Client: The target is a TfoX N-terminal domain-containing protein from Gemmatimonadota, possibly just one domain of it: MALAHRRNDAYQVVRAAILAMPLVTTKRMFGADAFFTGNRMFAFLFDEAIVLKLPETERQDVLDTRQAKPFLTPDQSAFGRWVETPILGSEAASRSIRLAAAAHALARSPQHDGPRKRRRLSRRRAVAVE

The starting binder is this nanobody: QVKLEESGGGLVQAGGSLRLSCAASERTDSIVLMAWFRQAPGAEREFVAVIMMGDDDTYYADSVKGRFTISRDNAKVTVYLQMNNLKREDTAVYFCAVLEFRRVGRRVERDYYWGQGTQVTVSS

Folding the sequences together gives this model.
């Protein structure tokens, strides 16, 4: 019981903070709570760790400072911007919430990989219906 | 154990197309990503494409970008590799692979599973 209470505290604090972000939904996946904004998953949370998709500069920063480990494909090759970091402890929970906010912001940003540059002008916000 | 069933390989002329399939069964709700790898004769296995099962985020090896597309079935844990404009250098055994997150006590272990492979042969 005591161990479950300690993990529940950090887990619930991190979970509640992520759910308070704009336009976030959650779904049980991978034995974890997965968090989405729209159809984009930006994090999934376990009892003792969280996996996050970060902007590249922030990803590099947390890897360089060993605050996170890279999330790797089966052959240990690059897997985009995903990282894994522990959540237990007040500093780790606070860091995890900050990193989840960065992951959320990345997931909210427009994505573009085609020849059309007009997608970059979505700052008109299509009349900002959100 | 996660079980993988690959299909769709075969003989095709250069410039042609093939579509590979990989269906996962058993413990499929713990699968985080599915990927395709390939191994040509006398070569090491190399990465081809990967898809994240939660949001369909994808990533490709440079050698296949623009020609290959990984996708998945919304209803099943099945991934596809659509291979267009095939070249002789695409000849290889193609393997499906998965990453599973499995809870062991209070820890989450990552396990990797590989399919048996399916042969793709591109003739000139």

Where do they meet?

Consultant: The site centers on target F30, M41, F44, F46, F71, P74, F79 and W82, with charges at D47, E48, K53 and E84. Numbering is sequential along each chain, not by an antibody scheme. Every structure and binding effect described here is computed, not measured.

Client: Binder V50, in CDR2, rests against target F79. What does V50I do?

Consultant: It comes out about level with the start, which remains the current lead. Isoleucine keeps target F79 and reaches T73, but binder D29 loses its backbone hydrogen bond to target F30, perhaps offsetting the gain.

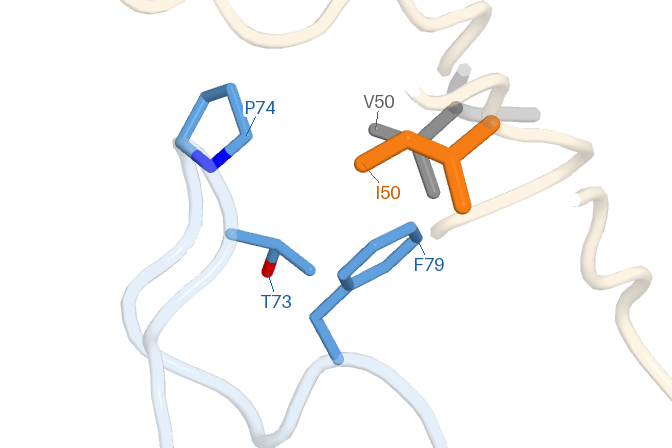
V50I beside target T73, P74 and F79, with the old side chain gray, the new orange and target residues blue. Dashes in these pictures mark polar contacts in a single prediction; the text goes by what most predictions agree on, which may be fewer bonds.

Client: What about I31Y, G54P and D57Q together? Binder I31 grazes target F30, G54 grazes target M29, F30, F36 and M41, and D57 forms a salt bridge with target K53.

Consultant: The calculation disfavors this design and yields no reliable pose. Losing the charge pair or constraining CDR2 with proline could hurt, but neither is isolated.

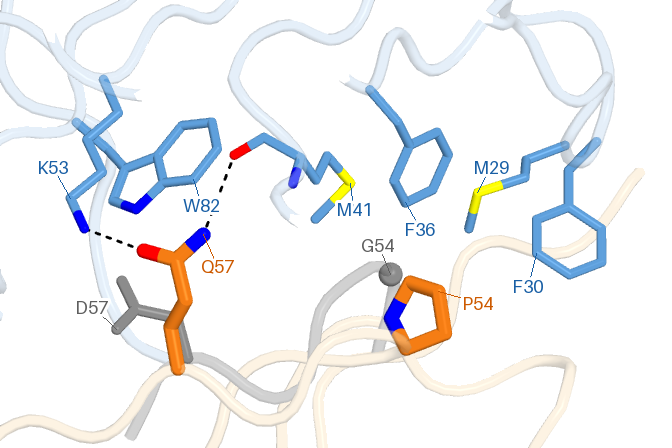
D57Q and G54P with target M29, F30, F36, M41, K53 and W82.

Client: Binder L33, in CDR1, lies against target P74 and F79. How does L33P fare?

Consultant: It roughly ties the current lead and isn't kept. Proline makes no lasting contact and the pose moves. CDR1 loses contacts with target F30 and F71, while binder G54 gains a backbone hydrogen bond to target M41, possibly compensating.

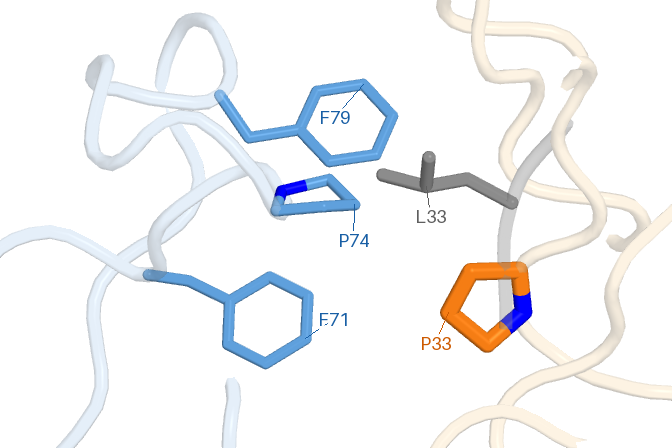
L33P with target F71, P74 and F79.

Client: And G54Y with R106K? Binder G54 sits by target F36 and M41, while R106, in CDR3, skims target E48.

Consultant: That pair comes out far behind in the prediction, with no dependable pose. Tyrosine may not fit where glycine does, though the lysine could contribute.

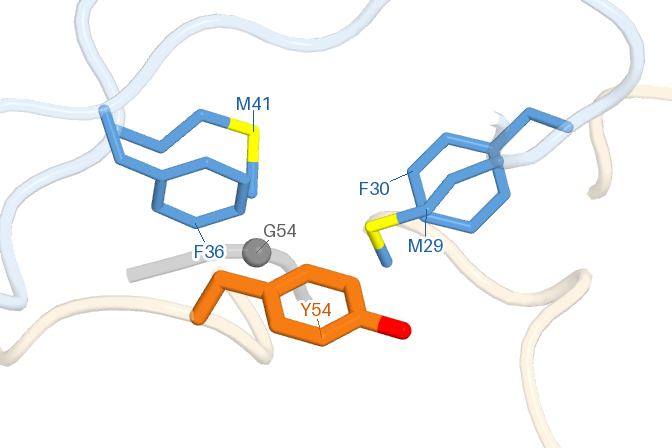
G54Y with target M29, F30, F36 and M41.

Client: Binder D55 touches target M41 and hydrogen-bonds to its backbone, and R110 forms a salt bridge with target E84. What happens with D55F and R110H?

Consultant: They are strongly disfavored, and the binder's placement is uncertain. Phenylalanine cannot make that hydrogen bond and histidine is mostly neutral, so both polar links probably suffer.

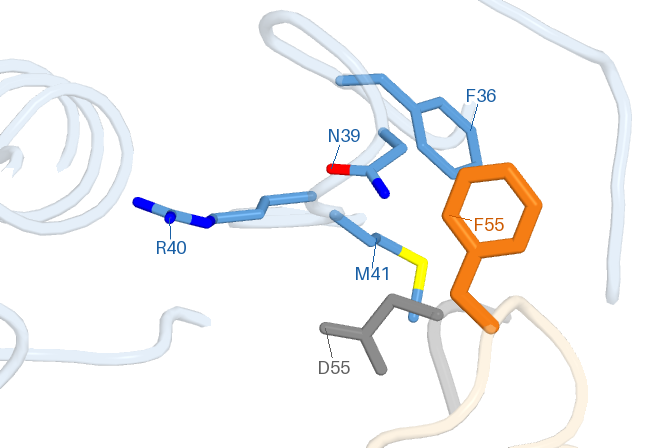
D55F with target F36, N39, R40 and M41.

Client: What if L33A shortens the leucine lying against target P74 and F79?

Consultant: The prediction is essentially unchanged, so leucine stays. Alanine only brushes target F79, suggesting that bulk here matters little.

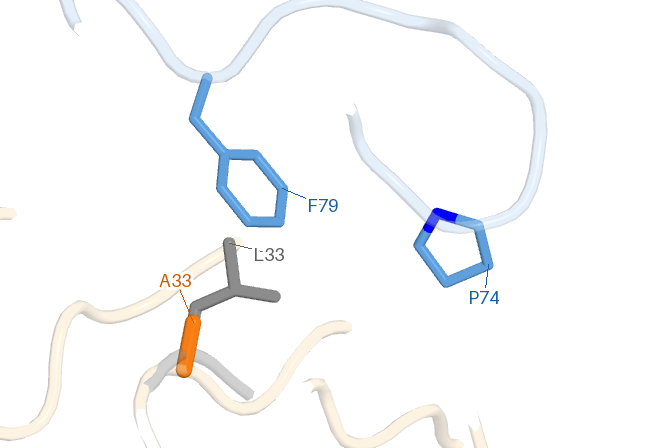
L33A with target P74 and F79.

Client: How about D29G, S30I and D55T? Binder D29 shares a backbone hydrogen bond with target F30, which S30 grazes, and D55 bonds to target M41.

Consultant: This design falls far behind, without a trustworthy pose. Glycine may loosen CDR1, or threonine may miss the aspartate's bond; the effects can't be separated.

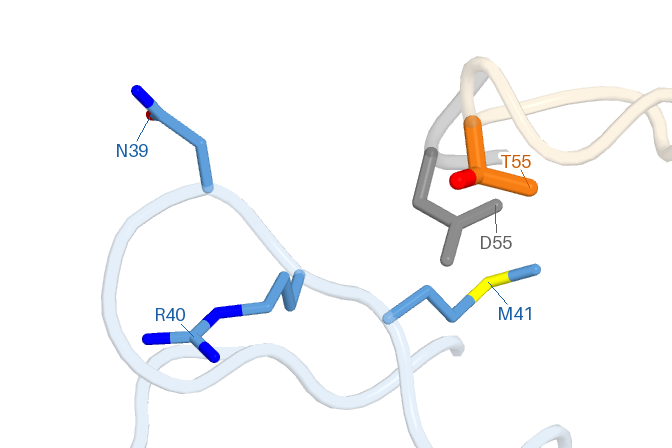
D55T with target N39, R40 and M41.

Client: In CDR3, F101 contacts target F44, F46 and F71, while R103 bonds to the backbone of target G31 and pairs with D47. What do F101N and R103Q do?

Consultant: They come out ahead in the prediction, and this becomes the current lead. Binder N101 lies against target F30 and F46, and Q103 hydrogen-bonds to target R28. Removing a positive charge near that arginine may help, though neither change earns the credit alone.

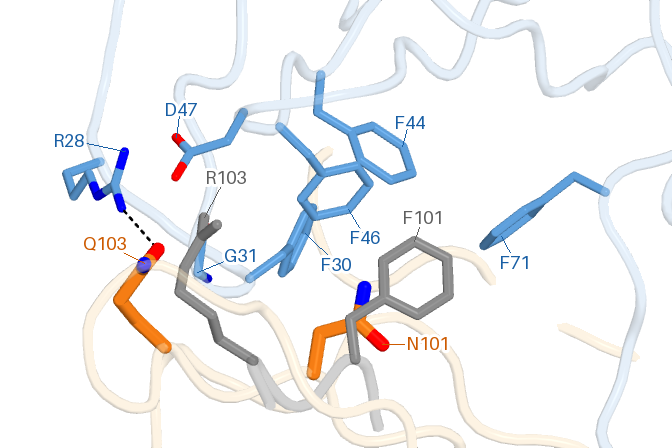
F101N and R103Q with target R28, F30, G31, F44, F46, D47 and F71.

Client: Suppose we add E100Q, N101M and D111Y. Binder N101 touches target F30 and F46; the other two have no regular partner.

Consultant: The calculation favors this, and all three carry forward. Binder M101 meets target F46 and F71, while Q103 now rests on target F46 and D47, bonding to the latter's backbone. Flexible, nonpolar methionine plausibly suits these rings. Binder Q100 and Y111 remain without partners, but shedding negative charge could matter too.

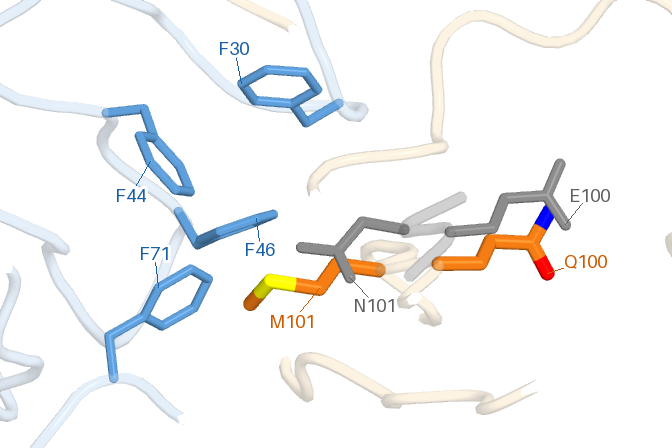
N101M and E100Q with target F30, F44, F46 and F71.

Client: What of A97L, R106K and R110N? The old residues engage target P74, R7 and E84, respectively.

Consultant: The design lands far behind the current lead. The pose moves, binder L97 just skims target P74, K106 skims target E48, and N110 has no stable partner. The missing salt bridge is a likely contributor.

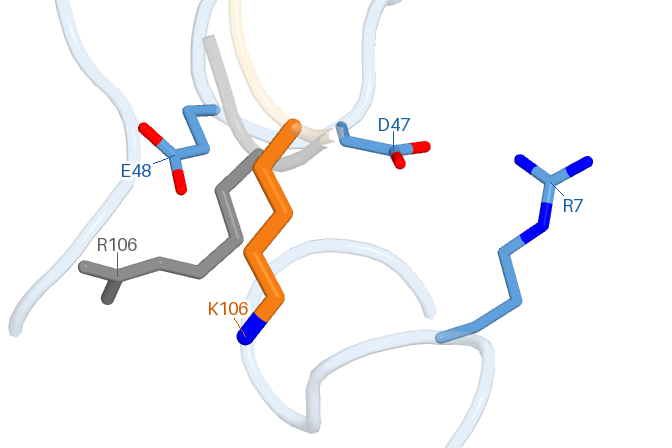
R106K with target R7, D47 and E48.

Client: Binder L33 now touches target F71, T73 and F79, and Y59, in CDR2, also meets F79. How do L33Q and Y59F fare?

Consultant: They come out behind. Binder Q33 keeps only target F71, while F59 contacts target F79 and G80. Since alanine and proline are tolerated at 33, the cost may be a polar amide among aromatic rings, although Y59F could share the blame.

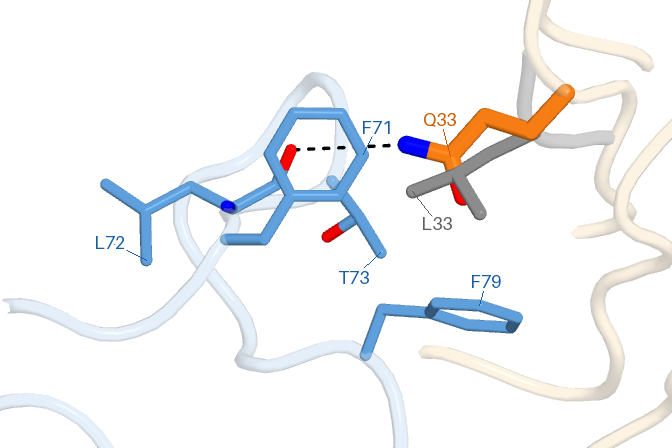
L33Q with target F71, L72, T73 and F79.

Client: Binder T58, in CDR2, has no consistent target contact. What does T58K do?

Consultant: It is favored by the calculation and joins the current lead. Lysine has no consistent contact either, but neighboring Y59 gains target G80. The effect may be indirect; the contacts don't clearly explain it.

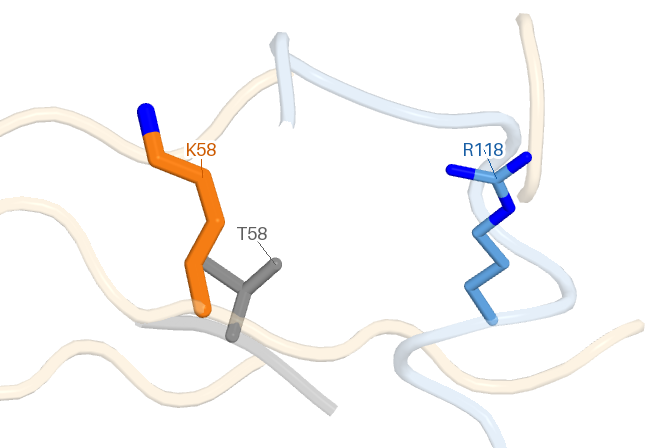
T58K with target R118.

Client: And Q103R with Y111F? Binder Q103 holds target F46 and D47, whereas Y111 lacks a regular partner.

Consultant: The calculation strongly disfavors them. In a shifted pose, binder R103 touches target L3 and forms a salt bridge with D47, but also approaches target R28. Repulsion there may outweigh the bridge, though Y111F isn't ruled out.

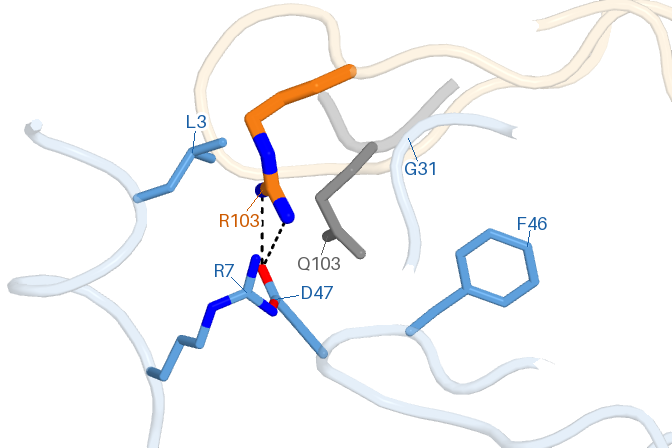
Q103R with target L3, R7, G31, F46 and D47.

Client: What about R110N alone, at the arginine paired with target E84?

Consultant: It comes out far behind in the prediction. Asparagine hardly reaches target E84, and binder Q103 loses target F46. This single change suggests that arginine's length and charge matter, and it may explain much of the earlier losses involving this position.

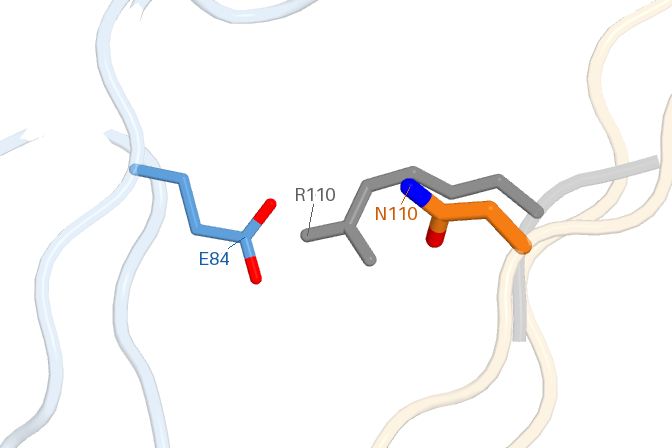
R110N with target E84.

Client: How about I31F with R110Y, where the old residues graze target F30 and pair with E84?

Consultant: This is heavily disfavored, and no credible pose emerges. Tyrosine offers size without positive charge, which fits the same explanation; the share due to I31F is unknown.

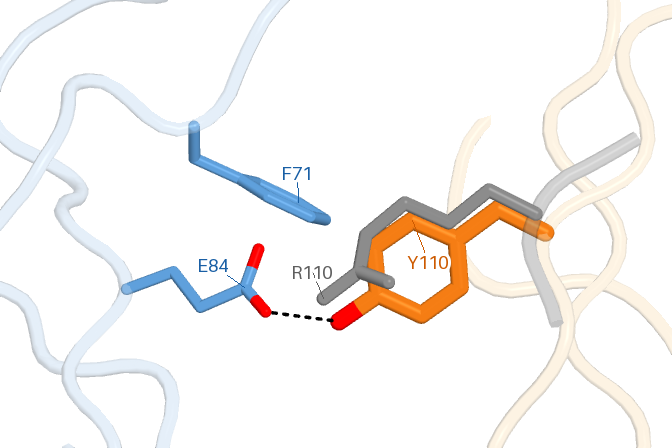
R110Y with target F71 and E84.

Client: Binder M52, in CDR2, nestles among target F30, M41, F44, F79 and W82, and R107 touches target E48. What do M52L and R107K do?

Consultant: They come out about even, leaving the current lead in place. Leucine retains target F30, F79 and W82, and lysine retains E48. Similar chemistry apparently suffices.

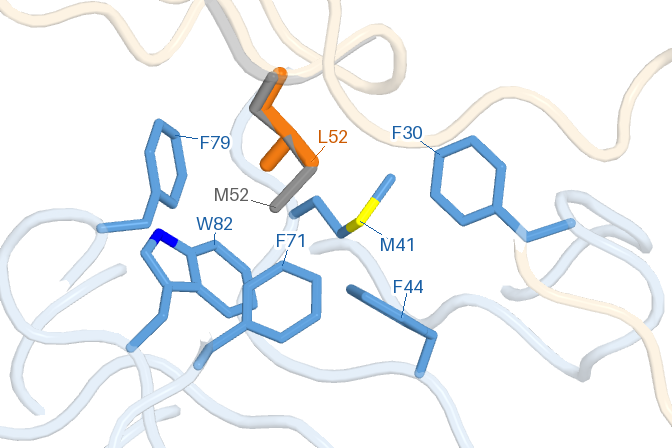
M52L with target F30, M41, F44, F71, F79 and W82.

Client: What about S30G, Y59S and Y112S? Binder S30 brushes target F30, Y59 lies on target F79 and G80, and Y112 on target P74.

Consultant: The calculation has no real preference, so they aren't kept. Binder G30 and S112 retain their contacts, while S59 disengages. The pose shifts, losing some contacts with target F30 and T73 as binder L99 gains target P74. Neither tyrosine seems essential.

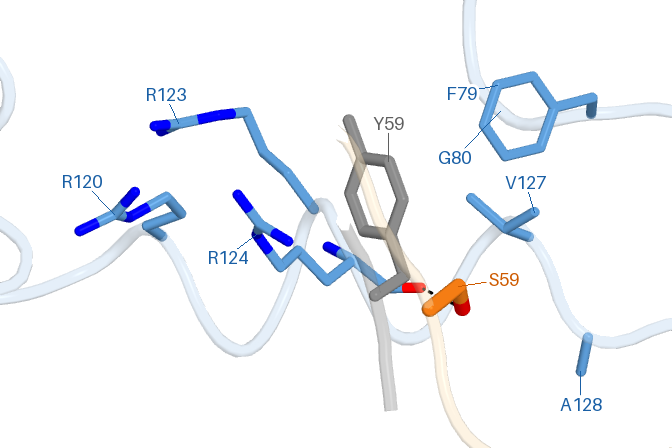
Y59S with target F79, G80, R120, R123, R124, V127 and A128.

Client: Which design is best overall?

Consultant: The one carrying T58K, E100Q, F101M, R103Q and D111Y comes out far ahead of the start, with a confidently predicted interface: QVKLEESGGGLVQAGGSLRLSCAASERTDSIVLMAWFRQAPGAEREFVAVIMMGDDDKYYADSVKGRFTISRDNAKVTVYLQMNNLKREDTAVYFCAVLQMRQVGRRVERYYYWGQGTQVTVSS

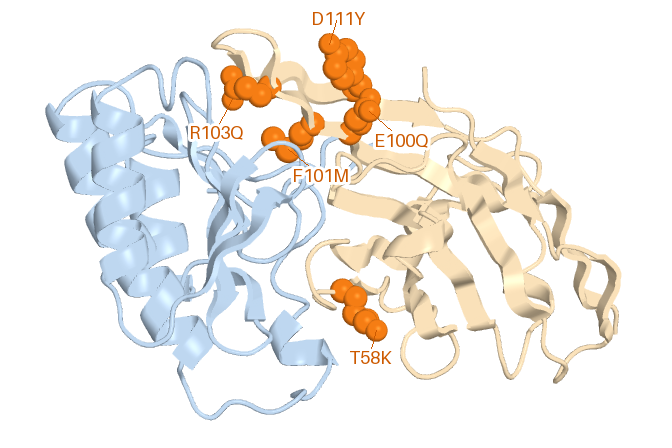
The final complex, with the target pale blue, the binder pale orange and side chains differing from the start as orange spheres.

Client: So what does this target want from a binder?

Consultant: The predictions favor nonpolar side chains against its aromatic patch, supplied by binder V32, L33, V50, M52, L99 and M101, with some latitude at 33, 50 and 52. Around that patch, the clearest preference is binder R110 opposite target E84. Favored designs also have neutral glutamine at 103 and keep D55 bonded to target M41 and D57 paired with target K53, though that evidence comes from combined changes. Lysine at binder 58 is favored for unclear reasons.

The predictions argue against removing the charge at binder 110. More tentatively, they discourage arginine at 103 near target R28, a polar amide at 33, and tyrosine or proline in place of binder G54.